Scientist: The target is phosphoenolpyruvate carboxykinase, with this sequence: MAKRLWSVFTEDMDHCYFSGSPYVERHHIFEGRQGYKEKSENRGFVIPLRYDLHPNGASFKATPENQQIDDKLKRMAQEYYEAHYGSREQFRQEFGRNYLD

The binder starts as this minibinder: SRKERERRKAKALFDEAIELAGRAERLARRQGQTKLADHQRGIRAMIIRLYRRVNSRGLANAEIFVIVNRRIIRELEEEERRLQ

Here is the predicted structure of the unmutated complex.
């Protein structure tokens, strides 16, 4: 069976999780250096987002509101991690920092 | 207490997200965007179900739903004004 992107938040990867828009990209909540993109894929921290909500999307603008969305997505993923995978310290070690207080 | 304040804040945010999704549905349906309206109705129902299952850890979810639904409403209101 082919390996496909998946999400702990939704089985519907073809519509924006928050808006229902069919015009989406599949956003890796943690990405960049240190292999975080792969770690996001392994943990299901992928979420379909309308282009203007996706931090690296074609229509994304670096506004205060959009920066809050990015931060809150990371907090949402850490909340899930601590409920299902491991401790806050294990999260920090795997993803490089703590996003919850 | 801190936990009680967080619960009240989360409830208020979920209530707002539910109301905004309903408003977005009505605006989309008024504009003839039936598919978008049906999606917003589904989003509203999903937010209600999430609130029932979320304990103290749904705050980030609620905040994003509020932000996104406000943006959708602004888009629909702008389109309505341009059509009038």
């Amino acid at each position: 069976m082919a390996k496909r992107l998946w999400s702990v938040f939704t089985e519907d990867m073809d519509h924006c999780y928050f808006s229902g828009s069919p015009y989406v990209e599949r956003h890796h909540i943690f990405e960049g250096r240190q292999g975080y993109k792969e770690k996001s894929e392994n943990r299901g921290f992928v979420i379909p987002l309308r282009y203007d909500l996706h931090p690296n999307g074609a229509s994304f603008k670096a506004t205060p509101e959009n920066q809050q969305i990015d931060d809150k997505l990371k907090r949402m993923a850490q909340e899930y991690y601590e409920a299902h995978y491991g401790s806050r310290e294990q999260f920090r070690q795997e993803f490089g920092r703590n996003y919850l207080d | 207490s801190r936990k009680e304040r967080e619960r009240r804040k989360a409830k208020a945010l979920f209530d707002e997200a539910i109301e905004l999704a309903g408003r977005a549905e009505r605006l989309a349906r008024r504009q003839g965007q039936t598919k978008l309206a049906d999606h917003q109705r589904g989003i509203r129902a999903m937010i209600i179900r999430l609130y029932r299952r979320v304990n103290s850890r749904g705050l980030a979810n609620a905040e994003i739903f509020v932000i996104v639904n406000r943006r959708i409403i602004r888009e629909l209101e702008e389109e309505e004004r341009r059509l009038q």

Colleague: All the structures here, and every verdict on whether binding rises, falls or holds, are computed rather than measured.

Scientist: In the first trial, does changing the binder's glycine 58 to glutamine leave affinity intact?

Colleague: Predicted affinity actually increases, so this becomes the baseline. Gly58, in a loop, has no steady contact, while glutamine brushes the target's Glu79 and Tyr80. The binder's Met46 and Ala60 also gain contacts, though Ile43 loses one, so the benefit may be partly indirect.

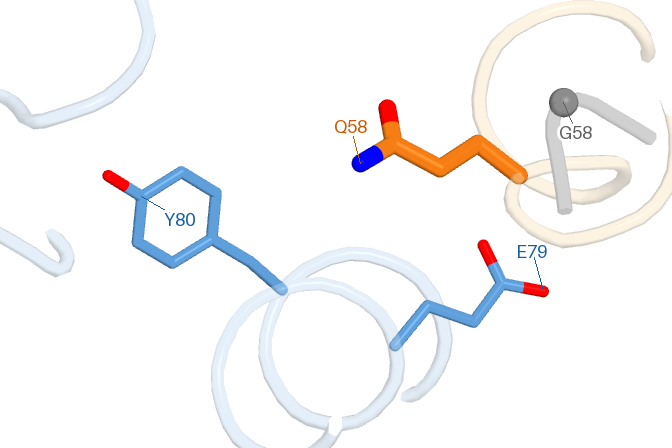
Glycine 58 to glutamine near the target's Glu79 and Tyr80, with the old side chain gray, the new one orange and target residues blue. Only one of the repeated predictions is pictured each time, with dashes for its possible hydrogen bonds; the text follows the consensus of the predictions, so the two can differ.

Scientist: Would valine 68 to leucine count as affinity-maturing?

Colleague: No, it erodes predicted affinity severely. Val68, in the binder's third helix, rests against the target's Phe18, Ser19 and Leu53. Leucine trades Ser19 for Ile69, and the binder's Arg71 loses its salt bridge to the target's Asp52. Despite new hydrogen bonds from the second helix, the longer side chain seems to disturb a close fit.

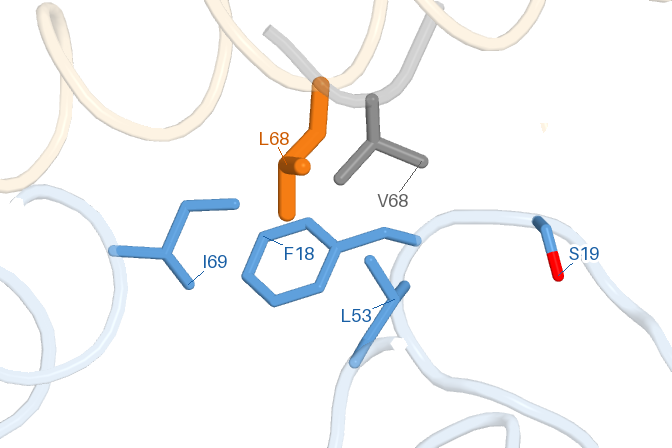
Valine 68 to leucine among the target's Phe18, Ser19, Leu53 and Ile69.

Scientist: With glutamine 58 to isoleucine, does the binder become less sticky?

Colleague: Yes, it is predicted to be less sticky, so glutamine stays. Isoleucine makes fuller contact, lying against the target's Met76 and Glu79. That doesn't explain the decline, though a branched hydrophobic residue may suit this loop less well than a flexible polar one.

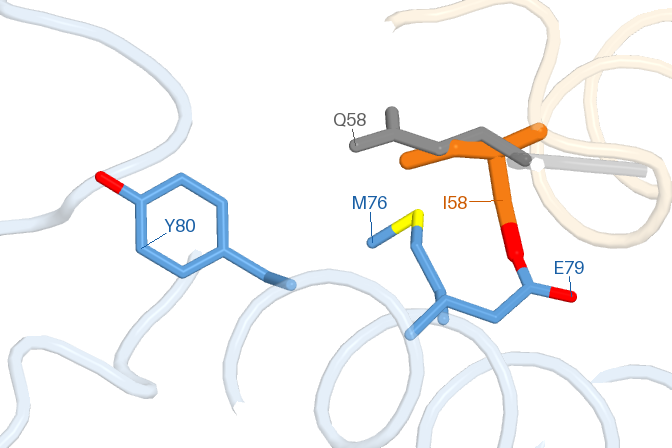
Glutamine 58 to isoleucine beside the target's Met76, Glu79 and Tyr80.

Scientist: Does arginine 71 to tyrosine undermine what the baseline does well?

Colleague: Yes, badly, in the prediction. From the third helix, Arg71 forms salt bridges with the target's Asp52 and Glu65 and a hydrogen bond with its Asn66. Tyrosine leans on the target's Arg50 and hydrogen-bonds to its Asp52 and Lys61, but a neutral ring apparently cannot replace a positive charge between acidic groups.

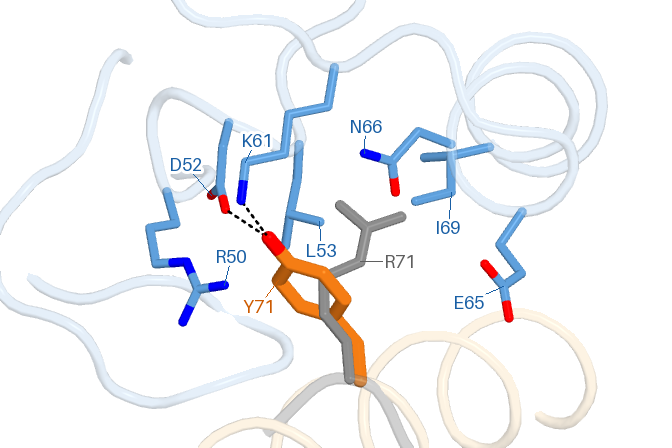
Arginine 71 to tyrosine near the target's Arg50, Asp52, Lys61, Glu65 and Asn66.

Scientist: Is affinity preserved with glutamate 63 to serine?

Colleague: No, predicted affinity drops. Glu63, also in the third helix, lies along the target's Lys72 and pairs with its charge. Serine keeps the contact but loses the salt bridge, which is the likely cost.

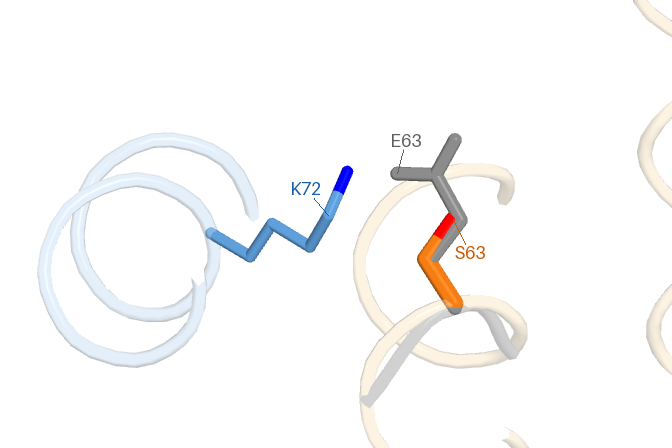
Glutamate 63 to serine beside the target's Lys72.

Scientist: Could phenylalanine 65 to tyrosine mature the affinity?

Colleague: No, modelled affinity erodes. Either ring reaches from the third helix to Tyr17 and Phe18 in a target loop. The unchanged contacts offer no explanation, but the added hydroxyl may be awkward to accommodate.

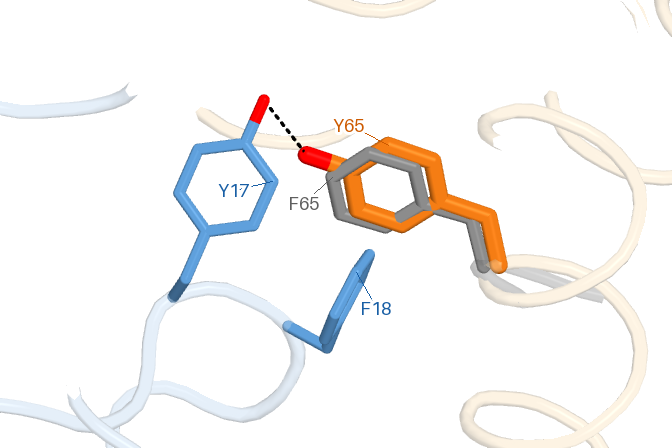
Phenylalanine 65 to tyrosine against the target's Tyr17 and Phe18.

Scientist: Does leucine 59 to methionine make the binder less sticky?

Colleague: No, it is expected to be about equally sticky, and leucine stays. Both side chains only graze the target's Glu79 from the beginning of the third helix, so little seems to depend on the choice.

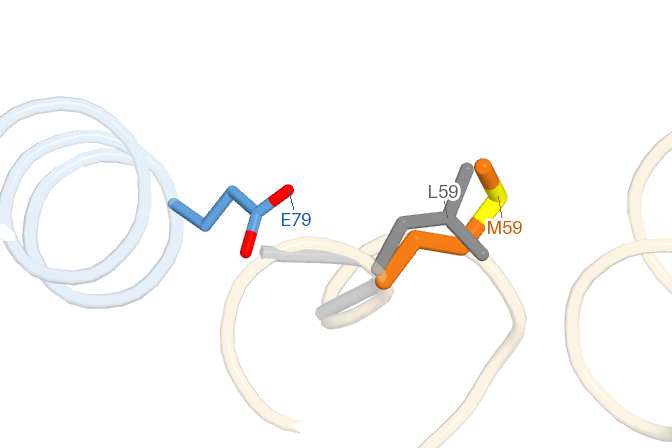
Leucine 59 to methionine near the target's Glu79.

Scientist: Does glutamate 75 to serine set the baseline back?

Colleague: Yes, predicted binding falls sharply. Glu75, farther along that helix, forms a salt bridge with the target's Arg50, although it also sits near the like-charged Asp52. Serine has no steady contact, and the binder's Arg74 loses its bridge to the target's Glu65. The attraction evidently outweighs any repulsion.

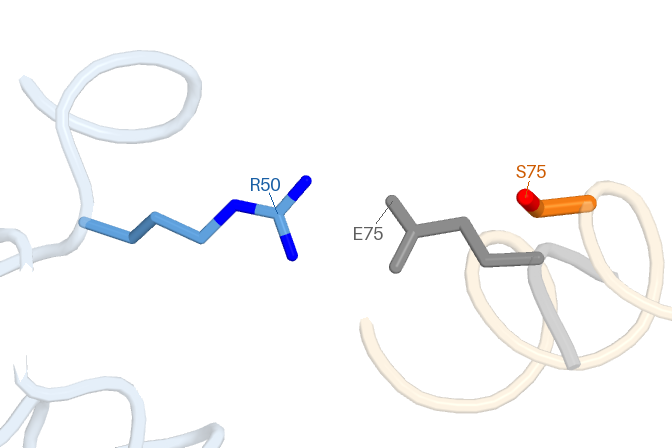
Glutamate 75 to serine near the target's Arg50.

Scientist: Does affinity hold with phenylalanine 65 to tryptophan?

Colleague: No, computed affinity drops. Tryptophan still meets the target's Tyr17 and Phe18, but finds no new partner. Taken with the tyrosine result, this suggests the site disfavors anything larger than phenylalanine.

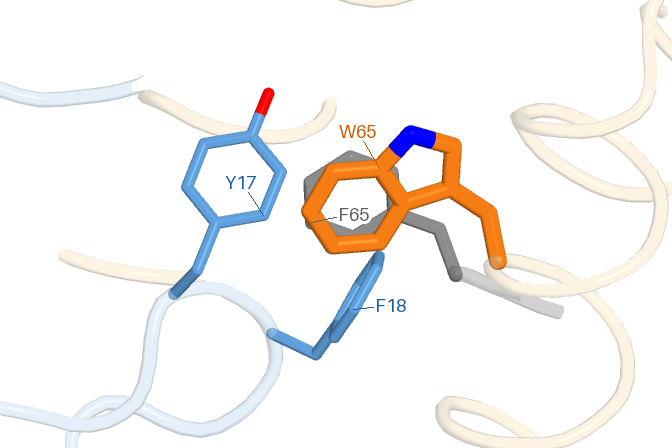
Phenylalanine 65 to tryptophan against the target's Tyr17 and Phe18.

Scientist: Would isoleucine 64 to leucine be a maturing substitution?

Colleague: No, predicted affinity stays about flat, so isoleucine remains. Ile64 sits against the target's Phe18, Lys72 and Leu73, and leucine extends this to Ile69 and Met76. However, the binder's Ala60 and Ile67 lose touch with that lysine, and Val68 with the target's Ser19. Gains and losses may simply cancel.

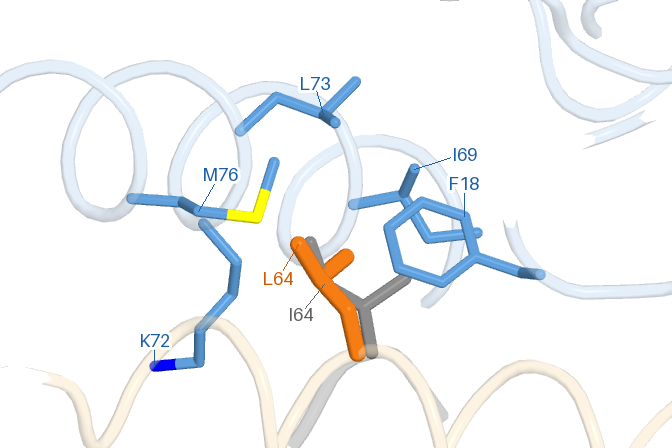
Isoleucine 64 to leucine among the target's Phe18, Ile69, Lys72, Leu73 and Met76.

Scientist: With alanine 60 to glutamate, is the binder less sticky?

Colleague: Yes, the prediction is less sticky. Ala60 nestles against Lys72, Arg75 and Met76 on a target helix. Glutamate keeps those contacts and adds salt bridges to the lysine and arginine, while the binder's Ile67 loses its lysine contact. The new bridges would ordinarily look helpful, so perhaps crowding or stripping water from the charge costs more than they return.

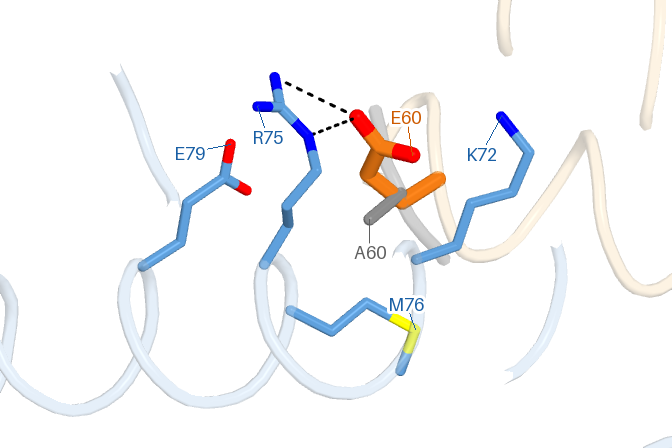
Alanine 60 to glutamate beside the target's Lys72, Arg75 and Met76.

Scientist: Does asparagine 61 to tyrosine work against the baseline's strengths?

Colleague: Yes, modelled binding weakens. Asn61, early in the third helix, touches the target's Met76, and tyrosine also reaches its Phe9. But the binder's Phe65 loses the target's Tyr17, and Ala60 loses the target's Arg75, suggesting that the bulky ring displaces its neighbors.

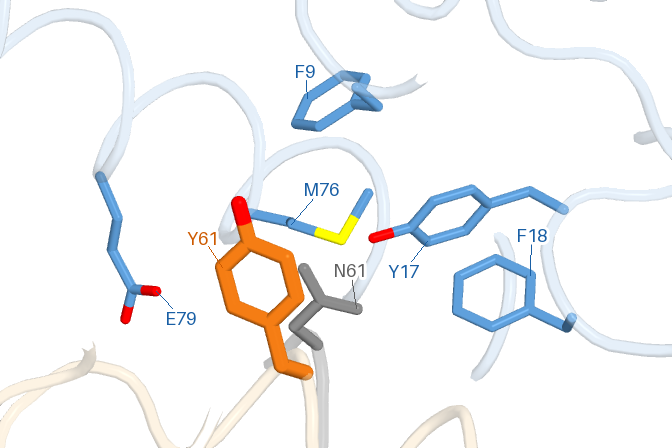
Asparagine 61 to tyrosine near the target's Phe9, Tyr17 and Met76.

Scientist: Does histidine 39 to asparagine leave affinity intact?

Colleague: Predicted affinity actually rises, and this is the new baseline. His39, in the second helix, presses against the target's Gly20, whereas asparagine only skims Ser19 and Gly20. The binder's Ile43 regains contact with that serine, so the smaller residue may let the helix settle better against the loop.

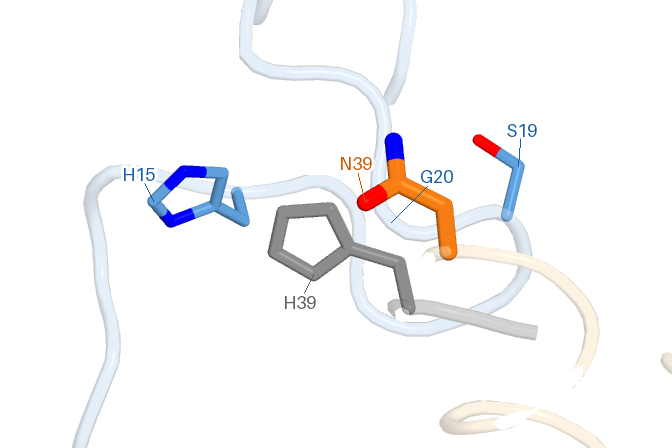
Histidine 39 to asparagine near the target's His15, Ser19 and Gly20.

Scientist: Would you call phenylalanine 65 to histidine affinity-maturing?

Colleague: No, computed affinity is roughly unchanged, and phenylalanine is kept. Histidine stays against the target's Phe18 but lets go of Tyr17. A smaller ring thus seems tolerated where the larger ones are not.

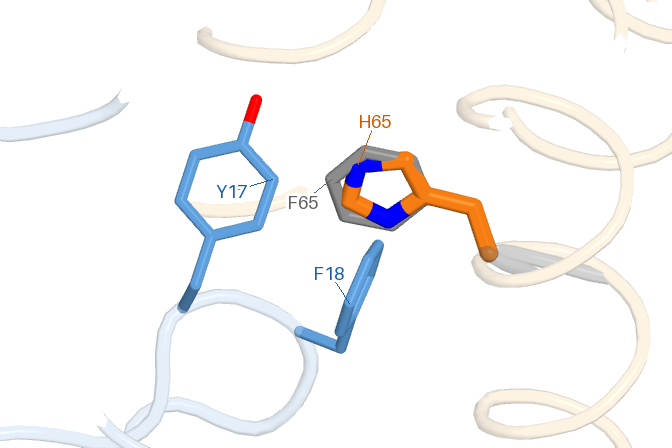
Phenylalanine 65 to histidine beside the target's Tyr17 and Phe18.

Scientist: Is any stickiness lost with asparagine 61 to leucine?

Colleague: No, it is predicted to be about as sticky, so asparagine stays. In this baseline, Asn61 hydrogen-bonds to the target's Tyr17 as well as touching Met76. Leucine makes nonpolar contact with both, which appears a fair exchange. Size may matter more than polarity here.

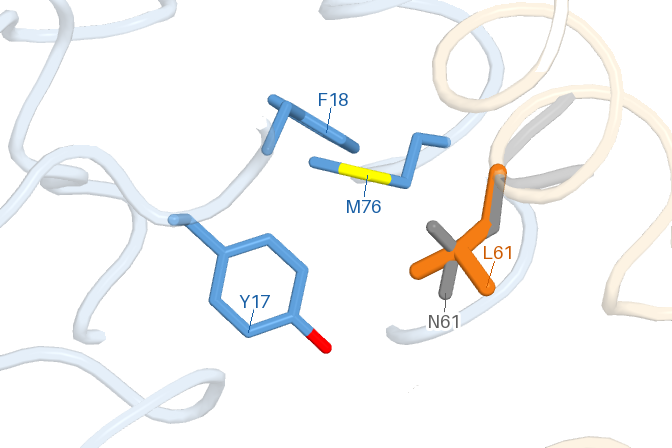
Asparagine 61 to leucine near the target's Tyr17, Phe18 and Met76.

Scientist: Does glutamate 75 to asparagine undermine the baseline?

Colleague: Yes, heavily, by the prediction. Like serine, asparagine loses the salt bridge to the target's Arg50 and finds no lasting partner. Farther away, the binder's Met46 also parts from the target's Tyr17. A shorter, neutral polar group seems no substitute for the acid.

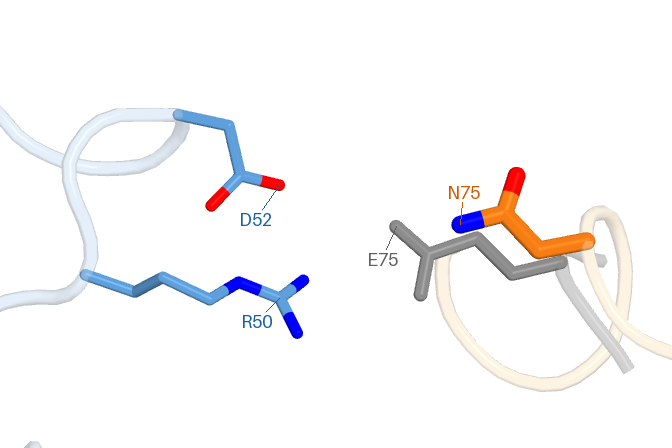
Glutamate 75 to asparagine near the target's Arg50 and Asp52.

Scientist: Does affinity survive isoleucine 72 to valine?

Colleague: It is predicted to increase, so valine joins the baseline. Ile72, in the third helix, bears on the target's Ser19, while valine only lightly meets Ser19 and Arg50. The binder's Asn69 gains a hydrogen bond to the backbone of the target's Phe18, and its Arg57 reaches the target's Glu82. Trimming the side chain may allow closer seating.

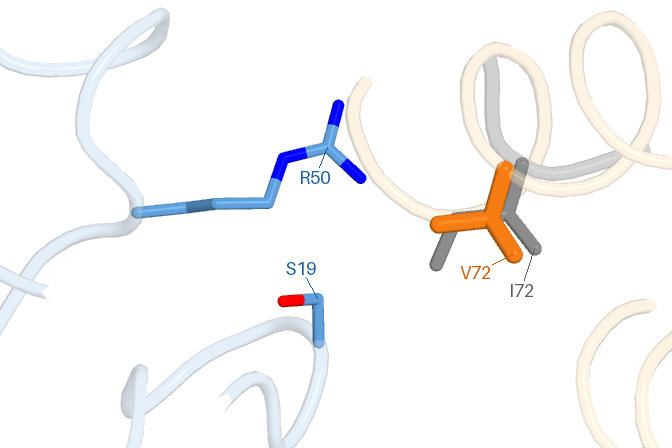
Isoleucine 72 to valine near the target's Ser19 and Arg50.

Scientist: On this baseline, would glutamate 75 to asparagine mature affinity?

Colleague: No, predicted affinity again erodes steeply. The bridge to the target's Arg50 disappears, and the binder's Asn39 and Ile43 lose the contacts they now make with the target's Gly20. That charge pair may help position the whole binder.

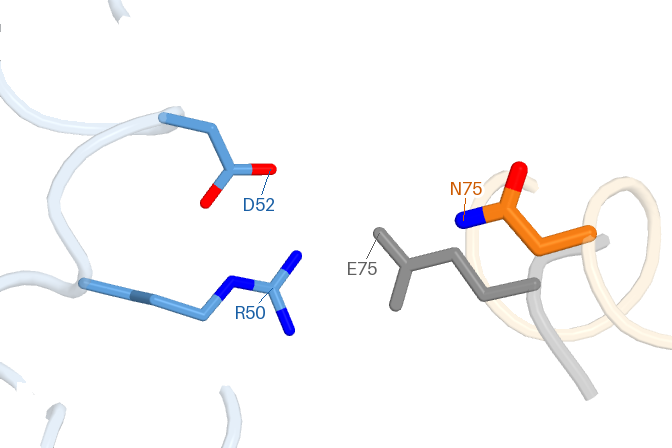
Glutamate 75 to asparagine, in the Val72 binder, near the target's Arg50 and Asp52.

Scientist: Does isoleucine 67 to glutamate leave the binder less sticky?

Colleague: Yes, far less sticky in the prediction. From the third helix, Ile67 covers the target's Glu65, Ile69 and Lys72. Glutamate keeps only Ile69, and the binder's Glu63 loses its salt bridge to the lysine. A negative charge probably fits poorly against a hydrophobic residue with another acid nearby.

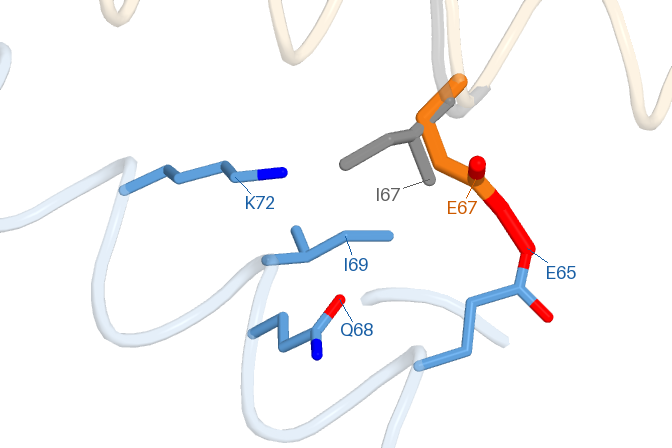
Isoleucine 67 to glutamate among the target's Glu65, Gln68, Ile69 and Lys72.

Scientist: Which design is best overall?

Colleague: The one combining glycine 58 to glutamine, histidine 39 to asparagine and isoleucine 72 to valine. It is predicted to bind far better than the start, with a confidently modelled interface. Its sequence is: SRKERERRKAKALFDEAIELAGRAERLARRQGQTKLADNQRGIRAMIIRLYRRVNSRQLANAEIFVIVNRRVIRELEEEERRLQ

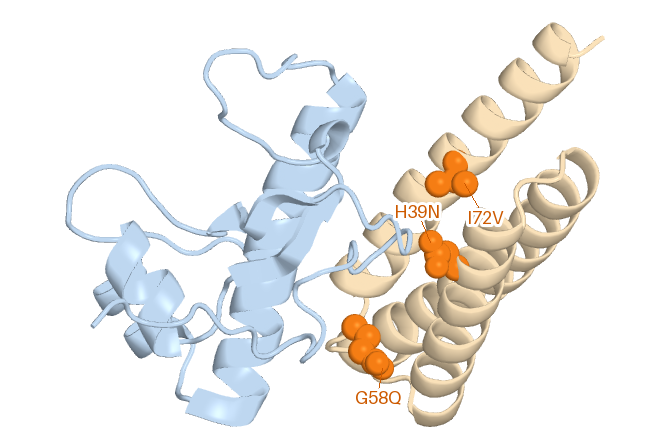
The whole final complex, with the target pale blue, the binder pale orange and the side chains that differ from the start as orange spheres.

Scientist: So what does this target want from a binder?

Colleague: The predictions favor a helix with a closely fitted hydrophobic face flanked by matched charges. That face needs isoleucine or leucine at binder position 64, isoleucine at 67, valine at 68 and a ring no larger than phenylalanine at 65. Together they cover the target's Tyr17, Phe18, Leu53, Ile69 and Leu73.

Among the charges, the predictions favor the binder's Arg71 facing the target's Asp52 and Glu65, Glu75 facing the target's Arg50, and Glu63 facing the target's Lys72. Near the target's Ser19 and Gly20, the smaller Asn39 and Val72 do better, as does glutamine at binder loop position 58.

They disfavor removing those charges, putting glutamate at binder position 60 or 67, and adding bulk such as tyrosine at 61 or leucine at 68. Extra contact alone is no guide, since several substitutions gain contacts and still lower predicted affinity.